Mutations in an antibody Fv directed at Sphingorhabdus TonB

A single lysine stands out in the site considered here, a patch of strands and loops otherwise rich in serines and aliphatic side chains. It belongs to the energy transducer TonB from Sphingorhabdus, and the sequence used may represent just one domain of that protein. Every structure and every effect on binding described here is computed, not measured.

Target sequence: MAMKPILYTGICAAMLCAAPCSASSAEGSGVASSVEAITADYPVRALREGRQGTVIVQVTVAPDGRPKSCLVSSSSGHADLDRAACTSAMRAGGFPPISAQAGERHYLRKAEFRIEE

Starting Fv: VH: QVQLVQSGAEVKKPGASVKVSCKASGYTFTGYFISWVRQAPGQGIEWMGWINPGEGDPNYAQKVQGRVTMTTDRSTSTAYMDLRSLRSDDTAVYYCARFISPGRPGRRSGGNDWVWGQGTTVTVSS VL: DVVMTQSPLSLPVTLGQPASISCRSSQSLQLEPGNNLLNWFQQRPGQSPRRLIYKASNRDSGVPDRFSGSGSGTDFTLKISRVEAEDVGFYYCMQYLLLPYTFGGGTKVEIK

Predicted structure:
Amino acid sequence: MAMKPILYTGICAAMLCAAPCSASSAEGSGVASSVEAITADYPVRALREGRQGTVIVQVTVAPDGRPKSCLVSSSSGHADLDRAACTSAMRAGGFPPISAQAGERHYLRKAEFRIEE
Amino acid sequence: QVQLVQSGAEVKKPGASVKVSCKASGYTFTGYFISWVRQAPGQGIEWMGWINPGEGDPNYAQKVQGRVTMTTDRSTSTAYMDLRSLRSDDTAVYYCARFISPGRPGRRSGGNDWVWGQGTTVTVSS
Amino acid sequence: DVVMTQSPLSLPVTLGQPASISCRSSQSLQLEPGNNLLNWFQQRPGQSPRRLIYKASNRDSGVPDRFSGSGSGTDFTLKISRVEAEDVGFYYCMQYLLLPYTFGGGTKVEIK
């Protein structure tokens, strides 16, 4: 269940979730007031054992938009969920190129791991 | 009742190391994170890092990365912070604080339940 | 690092009068609308800090209702509606959205 390359992730598009797909308005909103959500693959053991939580990750990105590293700024309390969030954030993209003079940038991403009833 | 009791004051010379302990009681030790902060005399508070005794590796502030090691001993419900290569500007009161990360579900107050130890004064002087 | 700027640095107040402390961050602390990851701590003389406010506006358990927090994004305020003698001490804001977590420089509240 990944975002893109078909404009929207299959789940995102199917859910009429306009916001995630148009979240690229972060600059225009200047508000950057909301941390962009991502869809992360739910680790099989975590799902089986009922681990849930929200992870906020901090991705360091080169000026050309390549993600370089990921740190967990807010842990779910579970290492496997935290790793899954970083892995997914590094692959998801959505980091526009900027001026090479600007250097590296930090982006926040949110991954929610909930078990629906 | 939740308590964090820290080890006693330390006086050290530059270049030495100090290891501060933080003994937890009154709660399930592995259910909460331990954060370490310090407060230099007459200065503000500086965050040094945190450790998850249950599942995670420590997370260190970049300013102290390479000089600090945070560990836990689950059998004694004790967290430790070892700071090496001490300098005079490491003189501070060091605190441990128990908290729940904001992302952890099912906790009261949304994972922000900070409880502080009494502090440990570390003095580094030649 | 997110720079947290508090003002004023020193706040002499008459007993029974209101007090207001400002905290400004160099970056937005908003995780989502209505959810800003900012704590307020109180440190009484000779004591460890204690949390007063979490998520910018929520009072912690056991904190008197004369304390209130407000603000969003980059501008936050702690108010004490009627200062009491026990409110003397230092007050710090702290952001916990971005690593490293960072604190404001503190505001000393004292009775004049």

HC and LC mark residues of the binder's heavy and light chains, numbered sequentially along each chain rather than by an antibody convention. Each variant is made from, and compared with, the incumbent, the best design up to that point.

Variant 1. Engagement of the target by the LC E32G, LC P33K variant is predicted to wane sharply. In the starting design, LC E32 in CDR-L1 forms a salt bridge with the site's lysine, target K110, while LC P33 only grazes target S34. The variant cannot be placed reliably on the target. Glycine removes the acid, and the new lysine brings positive charge near K110; both mutations may also loosen the loop. Their effects cannot be separated, and the starting design remains the incumbent.

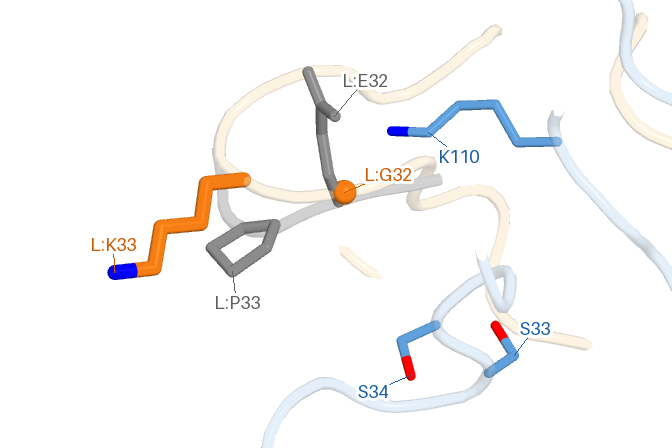
LC E32G and LC P33K near target S33, S34 and K110, with old side chains in gray, new ones in orange and target residues in blue. In every panel, a dashed line is a polar contact in that particular model; the text counts only contacts that most of the models share.

Variant 2. If the binder undergoes HC P102F, LC E32D and LC L98F, its complex with the target is expected to form more readily. The shorter LC D32 keeps the salt bridge to target K110. In CDR-L3, LC L98 lay against target Q58 and L108, whereas phenylalanine rests on L108 alone. HC 102 in CDR-H3 merely brushes target S74 as either residue. The pose shifts, and LC L97 gains contact with target V35. Better hydrophobic packing may contribute, but no single mutation can be credited. All three are carried forward.

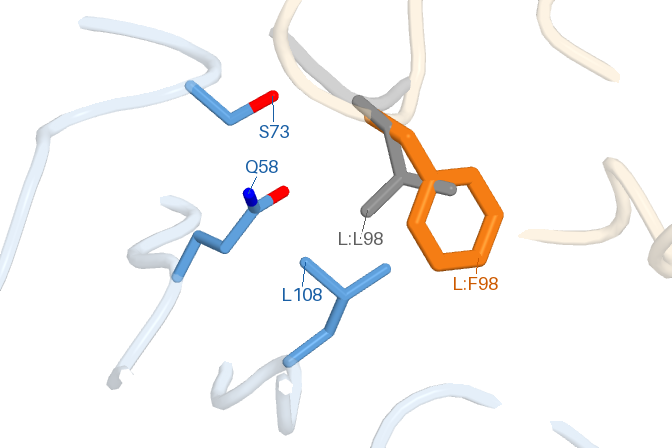
LC L98F beside target Q58, S73 and L108.

Variant 3. Binding is evaluated for LC Q30L, which is predicted to help. The glutamine in CDR-L1 only skimmed the target loop from A32 to V35. Leucine packs against target S33 and hydrogen-bonds to it through its own backbone. Nearby, LC S28 gains hydrogen bonds to the backbone of target A32 and, through its own backbone, to target S34, on which LC F98 now also rests. Leucine cannot hydrogen-bond with its side chain, so it probably helps by seating the loops against each other. This variant becomes the incumbent.

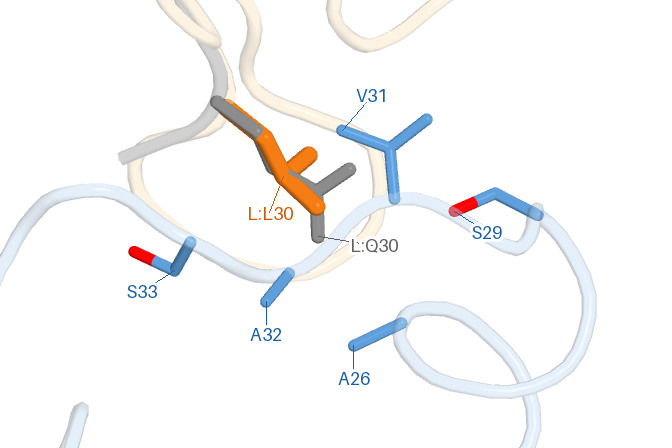
LC Q30L with target A26, S29, V31, A32 and S33, the old binder laid onto the new pose.

Variant 4. Predicted binding with LC D32N and LC Y101H worsens greatly. In the incumbent, LC D32 pairs with target K110, and LC Y101 in CDR-L3 hydrogen-bonds to the backbone of target S73. The variant has no dependable pose. Asparagine keeps the shape of aspartate without its charge, and histidine is probably too short to stand in for the tyrosine hydroxyl. Either change could account for the result, and neither is kept.

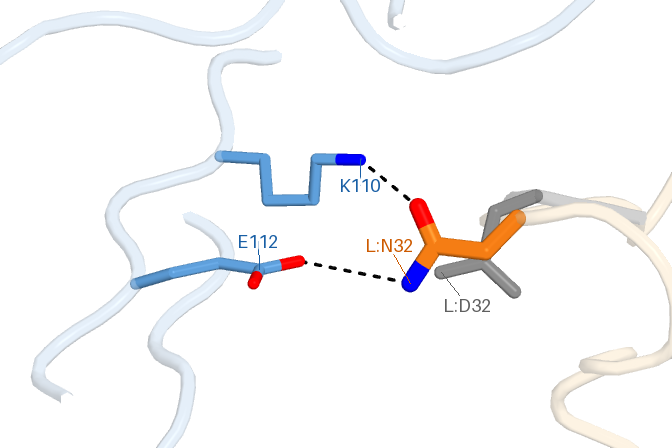
LC D32N near target K110 and E112.

Variant 5. Engagement of the target by the LC L31R variant falls steeply in the prediction. LC L31 in CDR-L1 lies against target V35 and I56, and its backbone hydrogen-bonds to target S33. With arginine, no convincing arrangement of the complex emerges. This lone mutation suggests that the hydrophobic patch suits an aliphatic partner and tolerates a long, charged one poorly, perhaps especially with target K110 nearby. Leucine is retained.

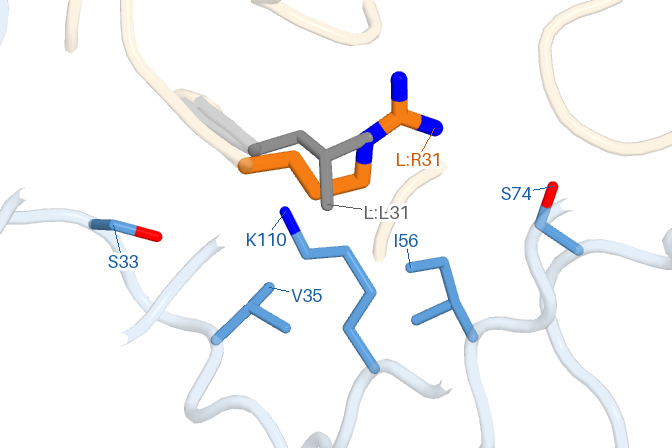
LC L31R with target S33, V35, I56, S74 and K110, the variant laid onto the earlier design's pose.

Variant 6. If the binder undergoes LC F98L and LC L99R, the complex is expected to form much less readily. LC F98 covers target S34 and L108, while LC L99 rests on target L71 and S73 and makes a backbone hydrogen bond to target Q58. The variant's position on the target is uncertain. Since leucine at LC 98 was compatible with the starting interface, a charge placed against L71 is the likelier cause, although it is not tested alone. The incumbent stands.

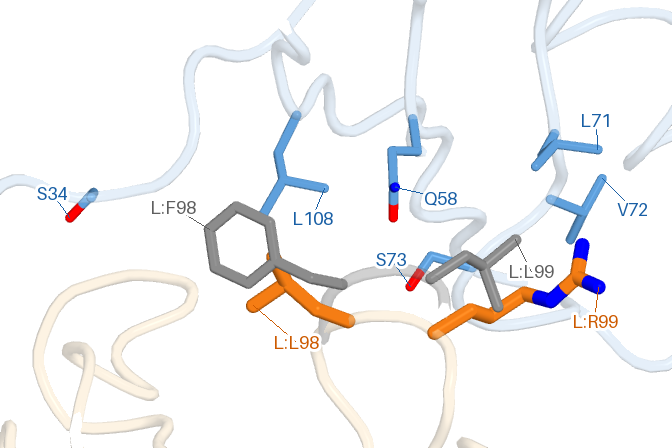
LC L99R and LC F98L among target S34, Q58, L71, V72, S73 and L108.

Variant 7. Binding is evaluated for HC G103A with LC Y101L, a pair predicted to hurt it severely. HC G103 in CDR-H3 hydrogen-bonds backbone to backbone with target T54 and also bonds to target S74. LC Y101 reaches the backbone of target S73. No reliable pose is obtained for the variant. Even a methyl group might disturb so close an approach by CDR-H3, and leucine lacks the tyrosine hydroxyl, so either mutation may be responsible. Both are discarded.

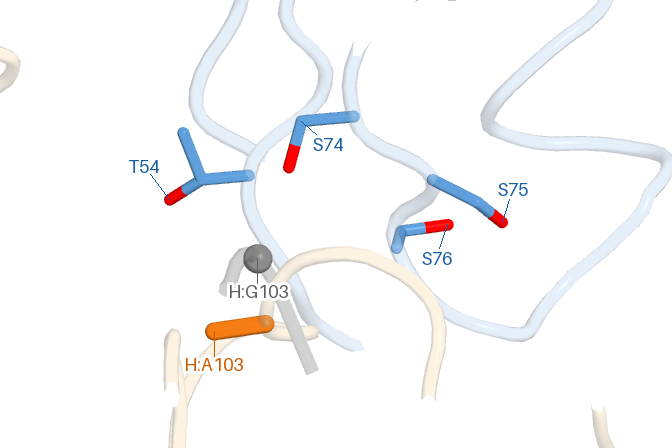
HC G103A with target T54, S74, S75 and S76, the variant laid onto the earlier design's pose.

Variant 8. Modelled binding with HC N59W, LC P33Q and LC Y96T worsens markedly. HC N59 in CDR-H2 hydrogen-bonds to the backbone of target V72; tryptophan exchanges this for packing on target L71. LC 33 has no lasting contact before or after, and LC 96 still only brushes target S73. The pose shifts: HC W50 meets target S73 and LC L31 pairs backbones with target V35, but the bonds from LC S28 and L30 to target A32, S33 and S34 disappear. The new contacts apparently do not repay the lost ones, whichever mutation drives the shift. None is kept.

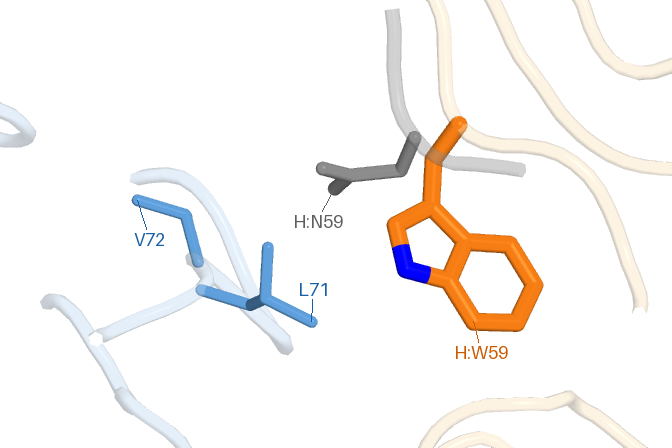
HC N59W beside target L71 and V72.

Variant 9. Engagement of the target by the HC G103R variant is predicted to wane considerably. The glycine's backbone bonds to target T54 and S74 are lost, and arginine finds no steady contact in their place. HC P105 also leaves target G53. Here the mutation is isolated and, consistent with variant 7, it suggests that this turn of CDR-H3 needs the small size or backbone freedom of glycine. The incumbent is unchanged.

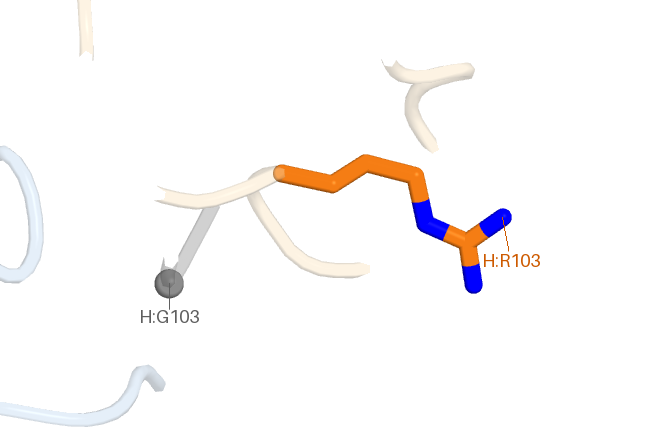
HC G103R, the old binder laid onto the new pose, with no target residue close enough to be drawn.

Variant 10. If the binder undergoes LC Y96P and LC L99G, the complex is predicted to form far less readily. Glycine at LC 99 preserves the backbone bond to target Q58 but gives up the leucine's packing on target L71 and S73. LC 96 stays in marginal contact with S73. The backbone bond alone seems insufficient, although proline could also distort CDR-L3. Neither mutation is adopted.

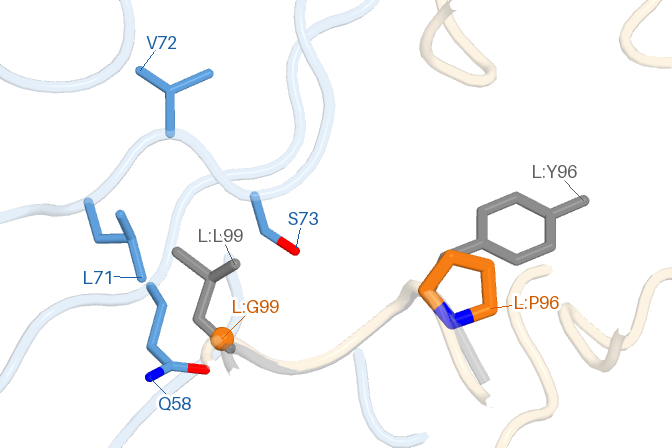
LC L99G and LC Y96P with target Q58, L71, V72 and S73.

Variant 11. Binding is evaluated for HC S101I, LC S28K and LC Y101D, which together hurt it greatly in the model. HC S101 in CDR-H3 hydrogen-bonds to target S74 and the backbone of S75, and packs on S75; isoleucine makes no lasting contact. LC K28 only grazes target S34, without the serine's bonds to A32 and S34, and LC D101 loses the tyrosine's bond to target S73. The binder adopts a different pose. Each mutation removes a hydroxyl that bonded to target backbone, a plausible shared cause, but their contributions are unresolved. The incumbent stays.

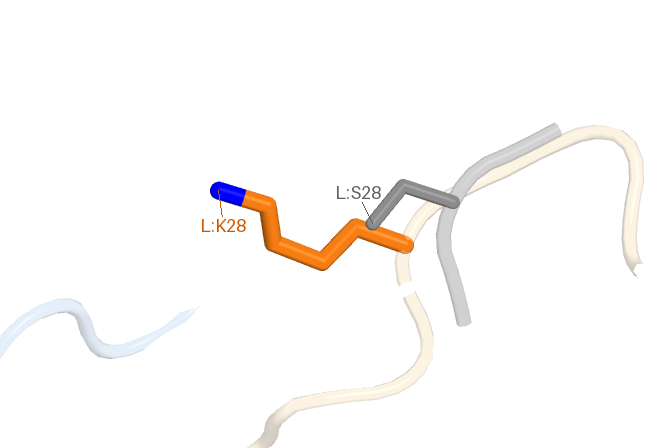
LC S28K, the old binder laid onto the new pose, with no target residue near enough to be drawn.

Variant 12. Predicted binding with LC D60A and LC Y96F improves. LC 60 in CDR-L2 has no steady target contact as either residue, and LC 96 in CDR-L3 remains at the fringe of target S73. The contacts do not explain the gain. An indirect effect on loop shape or overall charge is possible, from either mutation. Both enter the incumbent.

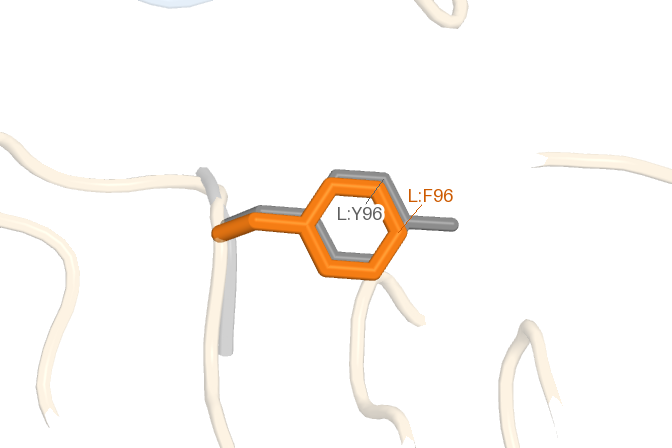
LC Y96F, with no target residue within drawing range.

Variant 13. Engagement of the target by the LC L99T variant is expected to wane. Threonine keeps the backbone bond to target Q58, still touches target L71 and S73, and adds packing on Q58. Elsewhere, HC R104 meets target G77, while LC F98 loses target S34. Little contact is lost, but a shorter, more polar side chain probably covers L71 less well than leucine, in keeping with variants 6 and 10. Leucine is retained.

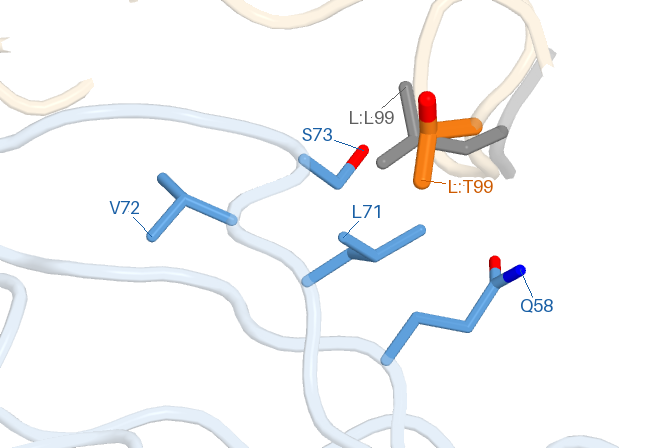
LC L99T beside target Q58, L71, V72 and S73.

Variant 14. If the binder undergoes HC D57E, HC R107P and LC L99T, the complex is expected to form much less readily. Neither HC 57 in CDR-H2 nor HC 107 in CDR-H3 holds a target contact before or after. LC T99 keeps the bond to target Q58 and packs on target S73, but no longer on L71. As in variant 8, LC L31 pairs backbones with target V35 while LC S28 and L30 lose their bonds to target A32, S33 and S34. The drop exceeds that for LC L99T alone, suggesting an indirect cost from one or both HC mutations. None is carried forward.

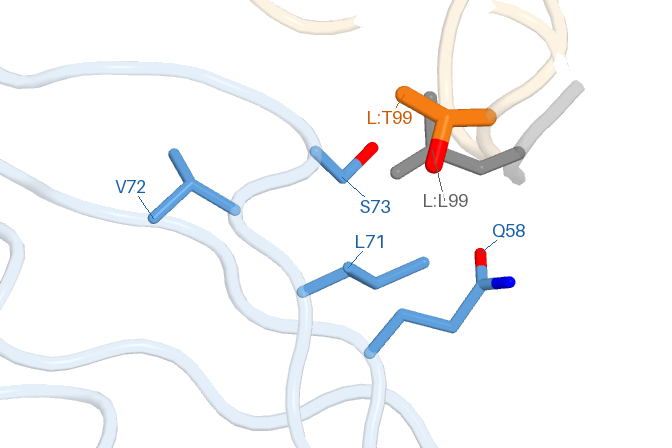
LC L99T in the triple variant, with target Q58, L71, V72 and S73.

The best design overall is variant 12, which carries HC P102F and LC Q30L, E32D, D60A, Y96F and L98F. Its interface is modelled with confidence, and its predicted binding is far better than that of the starting design.

Final Fv: VH: QVQLVQSGAEVKKPGASVKVSCKASGYTFTGYFISWVRQAPGQGIEWMGWINPGEGDPNYAQKVQGRVTMTTDRSTSTAYMDLRSLRSDDTAVYYCARFISFGRPGRRSGGNDWVWGQGTTVTVSS VL: DVVMTQSPLSLPVTLGQPASISCRSSQSLLLDPGNNLLNWFQQRPGQSPRRLIYKASNRASGVPDRFSGSGSGTDFTLKISRVEAEDVGFYYCMQFLFLPYTFGGGTKVEIK

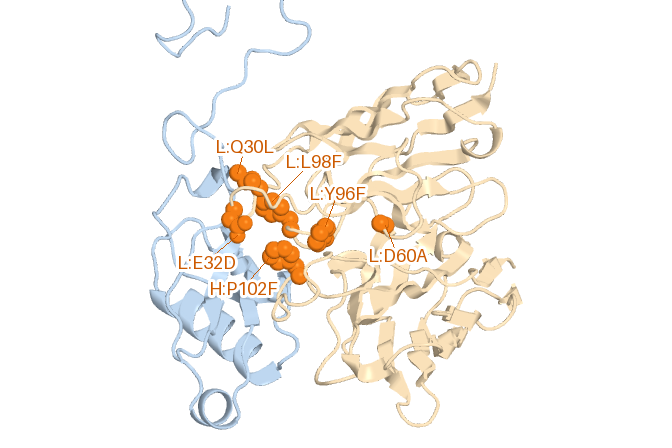
The whole final complex, with the target in pale blue, the binder in pale orange and side chains that differ from the start as orange spheres.

For this target, the predictions favor hydrophobic cover combined with close hydrogen bonding to the backbone. Single mutations support leucine at LC 31 against target V35 and I56, leucine at LC 99 against target L71, leucine at LC 30 along the loop around target S33, and glycine at HC 103 beside target T54 and S74. Combined mutations point, less firmly, to an acid at LC 32 opposite target K110 and to phenylalanine at LC 98 over target L108. They also favor keeping the polar side chains that reach the target backbone: LC S28 to A32, LC Y101 to S73, HC N59 to V72 and HC S101 to S75. The predictions disfavor arginine on the hydrophobic patches, a smaller residue at LC 99, added bulk at HC 103, and changes that pull CDR-L1 away from its bonds with target A32 to S34.